Q: What surface of the target does this antibody Fv cover?

A: It lies across an N-terminal helix, the neighbouring strands and the leucine-rich C-terminal tail of a probable U6 snRNA-associated Sm-like protein from Encephalitozoon cuniculi. The surface is largely hydrophobic, with a few charged side chains.

Q: The target sequence is: MLDPFCFLKMYLKERVEVKTKSGEAYTGTLEGFDEHINLMLTCSSVEGSEDKVLFLRGENILFVGPRLLL

The starting antibody is: VH: EVQLVESGGGLVKPGGSLRLSCAASGFTFSLFDMHWVRQTPEKRLEWVATISSDGSRTYFPDSVKGRFTISRDNAKNSLYLQMNSLRAEDTAVYYCARLLFFVFPIHDEDEDVWGQGTTVTVSS VL: DIVMTQTPLSLSVTPGQPASISCKSSQRLLYSKKVDLLNWYLQKPGQSPQLLIYYAKHRASGVPDRFSGSGSGTDFTLKISRVEAEDVGVYYCMQNLRGPLTFGGGTKVEIK

A model of the two together, with the target as the first chain:
């Protein structure tokens, strides 16, 4: 299995999907992370608008991975 | 333990309809996208449908689009596949699956989970 | 659609000998220049498929280290360094880069 920090380093500046333990889903660019797996994403809140910066606490994160194009 | 149990398979004539059910247990069903995958008599695996965790998005290959509908009831931990206008080529074992396309679960280790399958036979 | 082609269709192996299975995709499976979105599954006799390898080369939890995945782009290989009796079944590759999700035709592995 991948080490979580190896995965996060691989996906810096890449689009990811994040699912939280409360059921929320975020799609955005992984801008940064820390040793507690807190994440910083940029994602669009409306069509054509500037990206918003989101801070996600590591304790609330269920999954991080590539966005599947179905 | 994580479990998926399919039901509702059977013999049906071409043009007929059948509804499959999948009962989930051992995990928080409402957090996961769910899938149907079928295995033909020739042992080929074919993706059939996907539904997002909240049910708001559904996806199908062209071979079943317009004939099949996927749904879920998160209060009952249940997944469904409604199959209409059935054809002989729809004959298969149908699997309910939780497929992890995420590389890494951060706090809980989850794996792909497949049910045992339910058999659908479409024959004159 | 991304077509997945597996070879050989079947493989008969003496216990303890290596096995190698090829999977070729009609399009590159590289996601964001980082990883290949290629999975390997094993379906043992009488069972449903189980995940062996994800991202072309990473073993799923509980998978023995005699299984290894390699390759990139369009050409991928699953190797079993020493085949054991419990490794019998049908092996499938699958791409999850782009819908529709597609599987290879399968490779049956038997003990001779």
């Amino acid at each position: 299995m991948l080490d979580p920090f190896c995965f996060l380093k691989m996906y810096l500046k890449e689009r990811v999907e994040v699912k939280t333990k409360s059921g929320e889903a975020y799609t955005g660019t992984l801008e940064g992370f820390d040793e507690h797996i807190n994440l910083m994403l940029t994602c669009s809140s409306v069509e054509g608008s500037e990206d918003k910066v989101l801070f996600l606490r590591g304790e609330n994160i269920l999954f991080v991975g590539p966005r599947l194009l179905l | 333990e994580v479990q998926l149990v399919e039901s509702g398979g059977g013999l049906v004539k071409p043009g007929g309809s059948l509804r499959l059910s999948c009962a989930a247990s051992g995990f928080t069903f409402s957090l996961f996208d769910m899938h149907w995958v079928r295995q033909t008599p020739e042992k080929r695996l074919e993706w059939v449908a996907t539904i997002s965790s909240d049910g708001s998005r559904t996806y199908f290959p062209d071979s079943v689009k317009g004939r099949f509908t996927i749904s879920r009831d998160n209060a009952k931990n249940s997944l469904y596949l409604q199959m209409n206008s059935l054809r002989a080529e729809d004959t298969a074992v149908y699997y309910c699956a939780r497929l992890l396309f995420f590389v890494f679960p951060i706090h809980d280790e989850d794996e792909d989970v497949w049910g045992q399958g339910t058999t659908v036979t479409v024959s004159s | 659609d991304i077509v997945m082609t597996q070879t050989p269709l079947s493989l008969s192996v003496t216990p303890g000998q290596p096995a190698s299975i090829s999977c070729k995709s009609s399009q590159r499976l590289l996601y964001s220049k980082k990883v290949d979105l290629l999975n390997w599954y094993l379906q043992k006799p009488g069972q449903s498929p189980q995940l062996l390898i994800y991202y072309a080369k990473h073993r799923a939890s509980g998978v023995p280290d005699r299984f290894s995945g390699s390759g990139s782009g369009t050409d991928f290989t699953l190797k079993i360094s020493r085949v054991e009796a419990e490794d019998v079944g049908v092996y499938y590759c699958m791409q999850n880069l782009r819908g529709p999700l597609t599987f290879g035709g399968g490779t049956k592995v038997e003990i001779k």

How should I read the comparisons?

A: Structures and binding changes alike are computed, not measured, and reflect how a structure prediction model rates each variant's interface. Each mutant is made from and compared with the incumbent, the best design so far. Numbering is sequential along each chain. Antibody residues are marked heavy or light, and all others are the target's.

Q: What happens with proline in place of heavy Tyr59?

A: Computed binding is about the same, and the start remains the incumbent. Either residue at this CDR-H2 position rests against target Leu70, so that contact does not seem to need an aromatic ring.

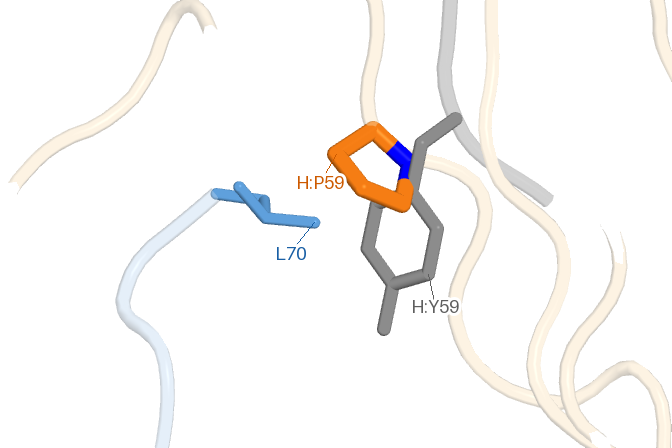
Proline (orange) in place of heavy Tyr59 (gray), with target Leu70 (blue). Here and below, any dashes link polar atoms that lie close in one sampled model; the description keeps to bonds found in a majority of the models.

Q: And glutamate in place of heavy Leu31?

A: This mutant is expected to be a weaker binder and is dropped. The CDR-H1 side chain still meets target Leu62, but now brings a charge to a hydrophobic neighbour. Heavy Phe104 also loses its backbone hydrogen bond to target Val64. Either cost may outweigh a new salt bridge between heavy Asp33 and target Lys19.

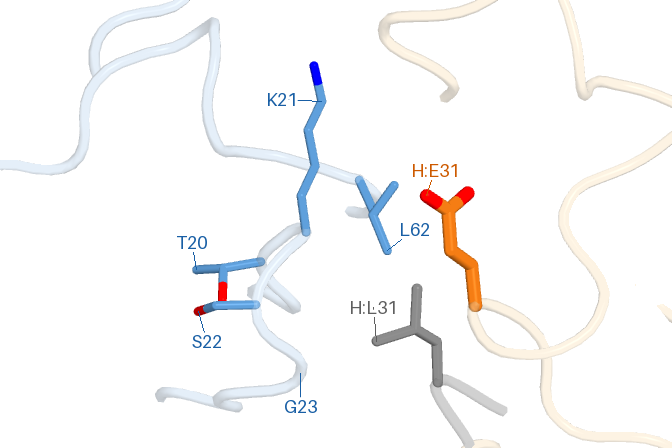
Glutamate in place of heavy Leu31, with target Lys21, Ser22 and Leu62.

Q: What about isoleucine in place of heavy Phe104, together with leucine in place of light Val35?

A: Computed binding goes up slightly, and both are carried forward. In CDR-H3, isoleucine keeps the contacts with target Pro4, Phe7 and the Val64 backbone, and adds Leu2. In CDR-L1, the longer leucine keeps Met10 and Tyr11, reaches Phe7 and makes a backbone hydrogen bond to Tyr11. Fuller coverage of the hydrophobic helix may explain the gain, though neither mutation can be credited alone.

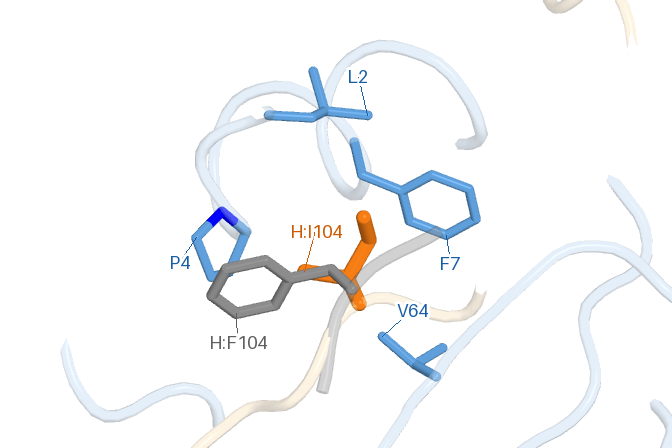
Isoleucine in place of heavy Phe104, with target Leu2, Pro4, Phe7 and Val64.

Q: How does phenylalanine in place of light Lys34 fare?

A: It is predicted to be harmless, with no gain, so the incumbent stays. The ring still lies against target Met10 and Tyr11, but lysine's salt bridge to Glu14 and hydrogen bond to the Met10 backbone disappear. Those polar links appear dispensable.

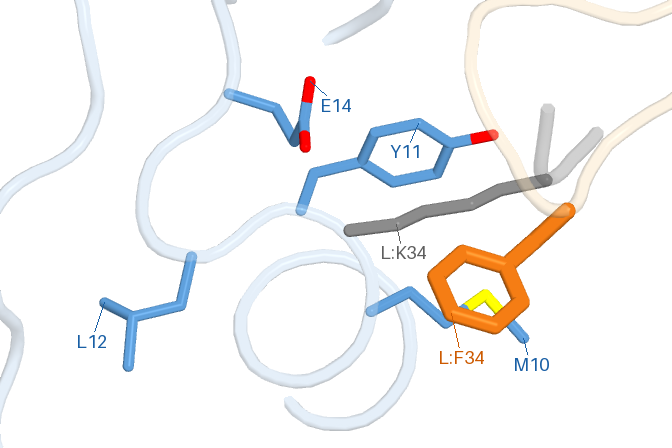
Phenylalanine in place of light Lys34, with target Met10, Tyr11 and Glu14.

Q: Tryptophan in place of heavy Phe101?

A: The mutant is slightly less likely to bind, by the model, and is set aside. Phenylalanine in CDR-H3 sits against target Leu68, whereas tryptophan finds no consistent partner. The larger ring may fit poorly beside the tail.

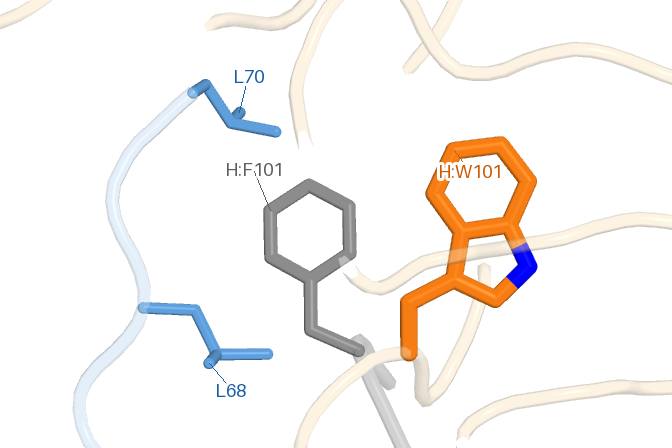
Tryptophan in place of heavy Phe101, with target Leu68 and Leu70.

Q: What does valine in place of heavy Phe32 do?

A: Computed binding hardly moves, and phenylalanine stays. The smaller CDR-H1 side chain no longer reaches target Phe63. That contact may matter little, or a new salt bridge from heavy Asp33 to target Lys19 may compensate.

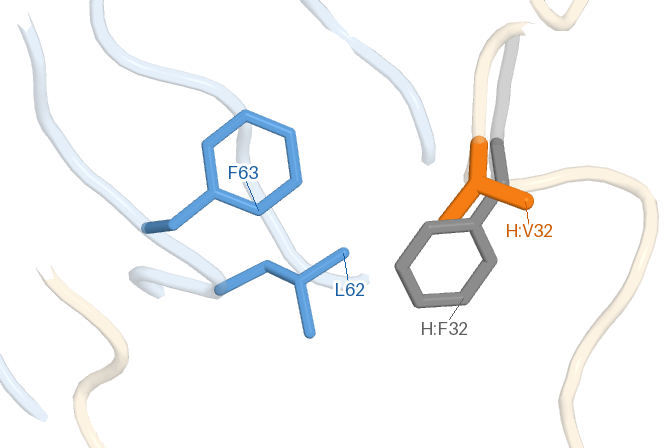
Valine in place of heavy Phe32, with target Leu62 and Phe63.

Q: And leucine in place of heavy Phe102, with threonine in place of light Tyr31?

A: The pair is predicted to be neutral and is not kept. Heavy position 102 only grazes the target either way. In CDR-L1, tyrosine lies against target Tyr11, Pro66 and Arg67 and hydrogen bonds to the Arg15 and Arg67 backbones, while threonine offers just a hydrogen bond to Tyr11. The tyrosine's extensive contacts may be worth less than they look.

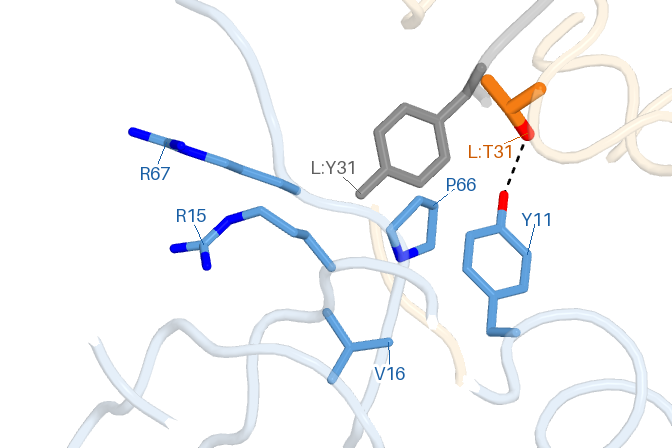
Threonine in place of light Tyr31, with target Tyr11, Arg15, Pro66 and Arg67.

Q: What about isoleucine in place of light Leu97?

A: The mutant is about as likely to bind, by the model, so the incumbent stands. Both isomers merely brush target Leu69 from CDR-L3, which suggests a peripheral position.

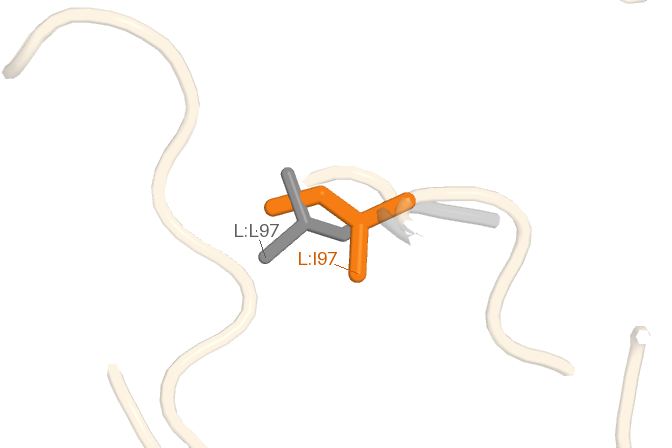
Isoleucine in place of light Leu97, with no target residue near enough to be drawn.

Q: What comes of glutamate in place of light Tyr31?

A: This mutant is expected to be a stronger binder and becomes the incumbent. Glutamate stays against target Tyr11 and Pro66, gives up the bonds to the Arg15 and Arg67 backbones, and adds a side-chain hydrogen bond to Tyr11. A carboxylate suits a tyrosine hydroxyl, but the threonine mutant also bonds to Tyr11 without a gain, so that bond is an incomplete explanation.

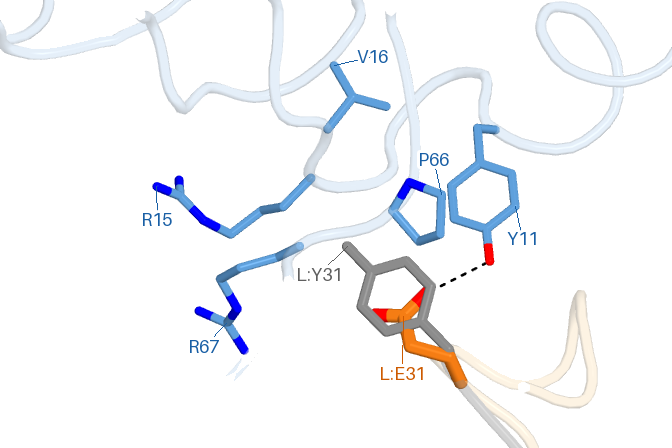
Glutamate in place of light Tyr31, with target Tyr11, Arg15, Pro66 and Arg67.

Q: How about tyrosine in place of light His58, plus histidine in place of light Asn96?

A: Computed binding goes up, and both join the incumbent. The CDR-L2 tyrosine meets target Leu2 as histidine does, while light position 96 in CDR-L3 still only skims Leu68. Light Leu37 regains contact with target Pro66. A larger ring may cover Leu2 better, but the contacts do not show which mutation matters.

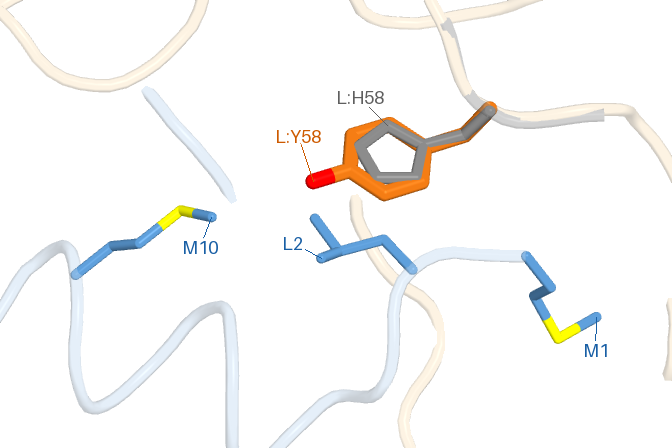
Tyrosine in place of light His58, with target Met1, Leu2 and Met10.

Q: And isoleucine in place of both heavy Val103 and light Lys34?

A: Computed binding stays level, and neither is kept. CDR-H3 sits differently in this incumbent than at the start, with heavy Val103 now making the backbone bond to target Val64. Isoleucine preserves that bond and adds packing against Pro4 and Val64. The light isoleucine still touches Met10, Tyr11 and Glu14 but loses the bond to the Met10 backbone. These changes may be minor or may cancel.

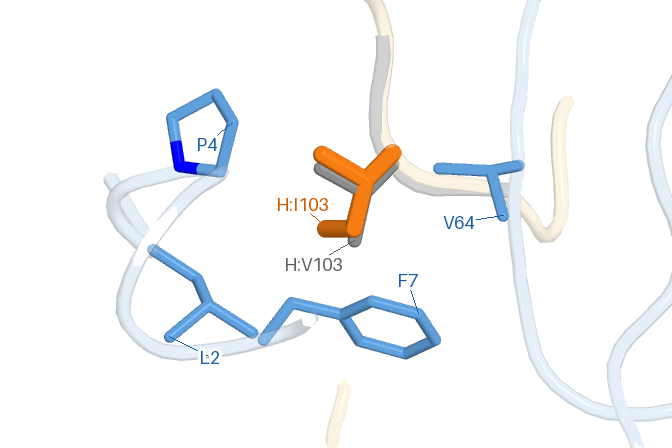
Isoleucine in place of heavy Val103, with target Leu2, Pro4, Phe7 and Val64.

Q: What about arginine in place of light Lys34, with glutamate in place of light Arg98?

A: The pair is predicted to be harmful and is dropped. Arginine keeps lysine's contacts and adds a salt bridge to target Glu14, while light position 98 stays at the fringe of Leu69. However, heavy Trp47 and heavy Thr50 lose target Leu70, and heavy Phe101 lets go of Leu68. A looser hold on the tail is a plausible cause, though it cannot be assigned to either mutation.

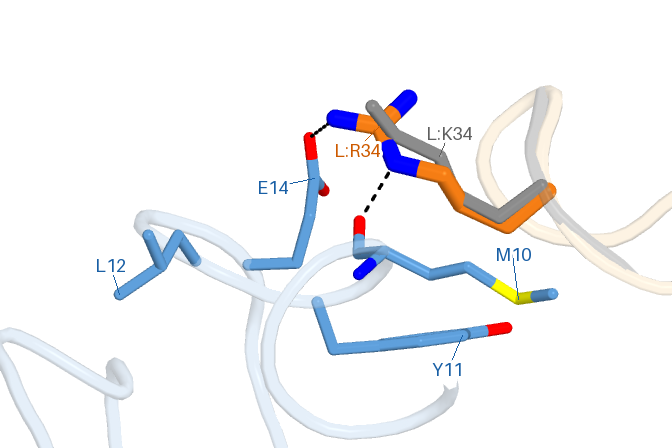
Arginine in place of light Lys34, with target Met10, Tyr11 and Glu14.

Q: Aspartate in place of heavy Ile106?

A: It is predicted to be slightly helpful and is carried forward. Although well packed at the start, this CDR-H3 isoleucine now makes only glancing contact with target Ile61 and Leu62. Aspartate forms a salt bridge with Lys21, probably a better use of a position with little packing to lose.

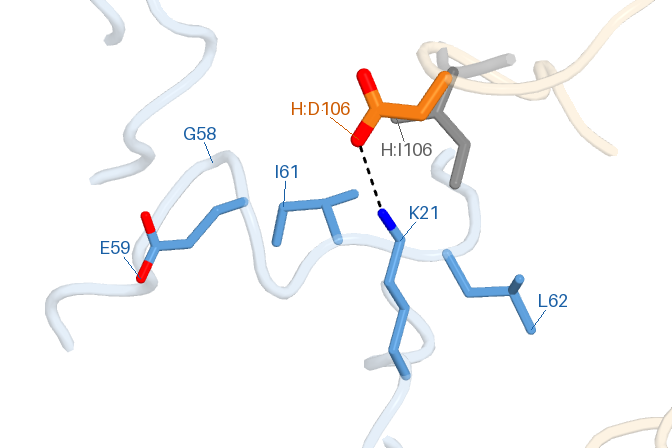
Aspartate in place of heavy Ile106, with target Lys21, Ile61 and Leu62.

Q: What happens with tyrosine in place of light Leu35 and methionine in place of light His96?

A: Computed binding goes down, so the incumbent stays. Tyrosine keeps leucine's partners, target Leu2, Phe7, Met10 and Tyr11, and adds a hydrogen bond to the Cys6 backbone. Methionine, like histidine, scarcely reaches Leu68. Elsewhere, heavy Asp106 loses its salt bridge and light Glu31 its backbone bond to Tyr11. The bulkier ring may shift the fit, but the methionine could also be responsible.

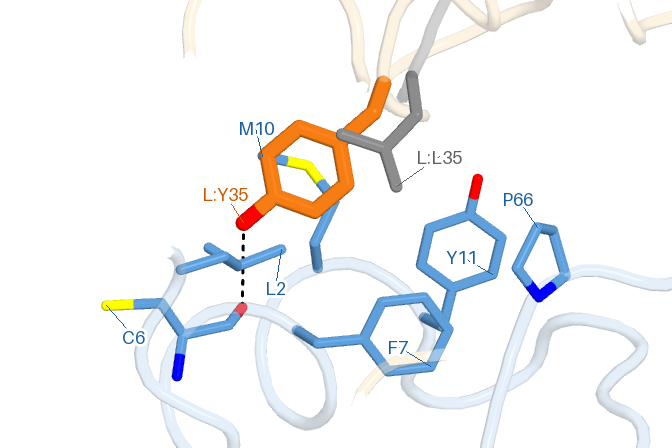
Tyrosine in place of light Leu35, with target Leu2, Cys6, Phe7, Met10 and Tyr11.

Q: And isoleucine in place of heavy Val103, with valine in place of light Glu31?

A: The pair is predicted to be harmless but does not displace the incumbent. Isoleucine adds target Leu2 to its contacts, while the light valine loses the hydrogen bonds to Tyr11 and hardly touches it. Either the added packing compensates, or those bonds are not essential.

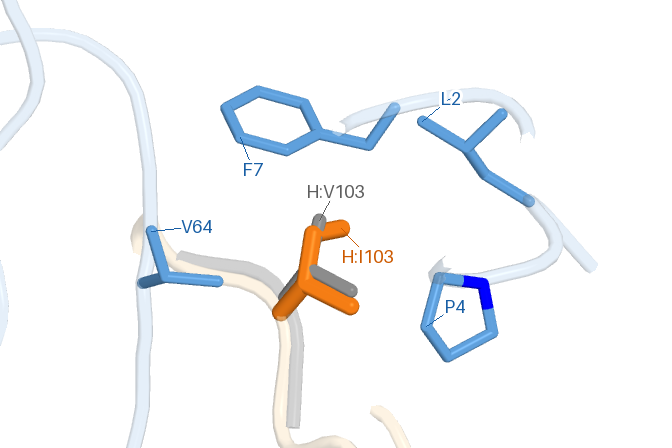
Isoleucine in place of heavy Val103, with target Leu2, Pro4, Phe7 and Val64.

Q: How about aspartate in place of light Tyr58, with tryptophan in place of light Arg98?

A: This mutant is expected to bind about as well, and is not kept. Aspartate retains target Leu2 but loses Met1, and tryptophan is as marginal to Leu69 as arginine. A salt bridge appears between light Glu31 and target Arg67 as the one between heavy Asp106 and Lys21 goes, perhaps an even trade.

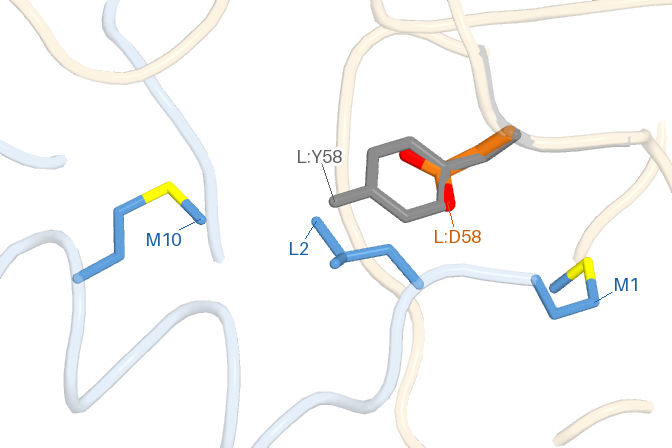
Aspartate in place of light Tyr58, with target Met1, Leu2 and Met10.

Q: Which design is best overall?

A: The incumbent carrying heavy Ile104, heavy Asp106, light Glu31, light Leu35, light Tyr58 and light His96. It is expected to be a far stronger binder than the start, and its interface is predicted with confidence. Its sequence is: VH: EVQLVESGGGLVKPGGSLRLSCAASGFTFSLFDMHWVRQTPEKRLEWVATISSDGSRTYFPDSVKGRFTISRDNAKNSLYLQMNSLRAEDTAVYYCARLLFFVIPDHDEDEDVWGQGTTVTVSS VL: DIVMTQTPLSLSVTPGQPASISCKSSQRLLESKKLDLLNWYLQKPGQSPQLLIYYAKYRASGVPDRFSGSGSGTDFTLKISRVEAEDVGVYYCMQHLRGPLTFGGGTKVEIK

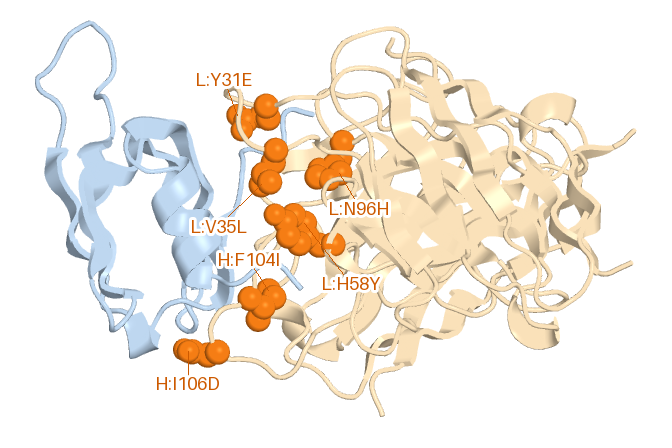
The final complex, with the target pale blue, the antibody pale orange and the side chains that differ from the start as orange spheres.

Q: What does this target want from a binder?

A: The predictions favor broad hydrophobic coverage. Medium-sized aliphatic side chains at heavy 103 and light 35 cover the helix around target Phe7, and heavy 103 pairs with the Val64 backbone. Heavy Phe102 and heavy Ile104 meet Phe63, while light-chain tyrosines surround Leu2. At the tail, heavy Phe101 holds Leu68, light Gly99 bonds to the Leu69 backbone, and both chains enclose Leu70.

They also favor acidic residues at particular sites: glutamate at light 31 beside target Tyr11 and, more modestly, aspartate at heavy 106 facing Lys21. Light 34 tolerates varied side chains.

They disfavor glutamate at heavy 31 and, slightly, tryptophan at heavy 101. Two light-chain pairings also lower computed binding: arginine at 34 with glutamate at 98, and tyrosine at 35 with methionine at 96. Each gains a polar bond while contacts elsewhere are lost, so the predictions favor judging a new bond by what happens to the whole interface.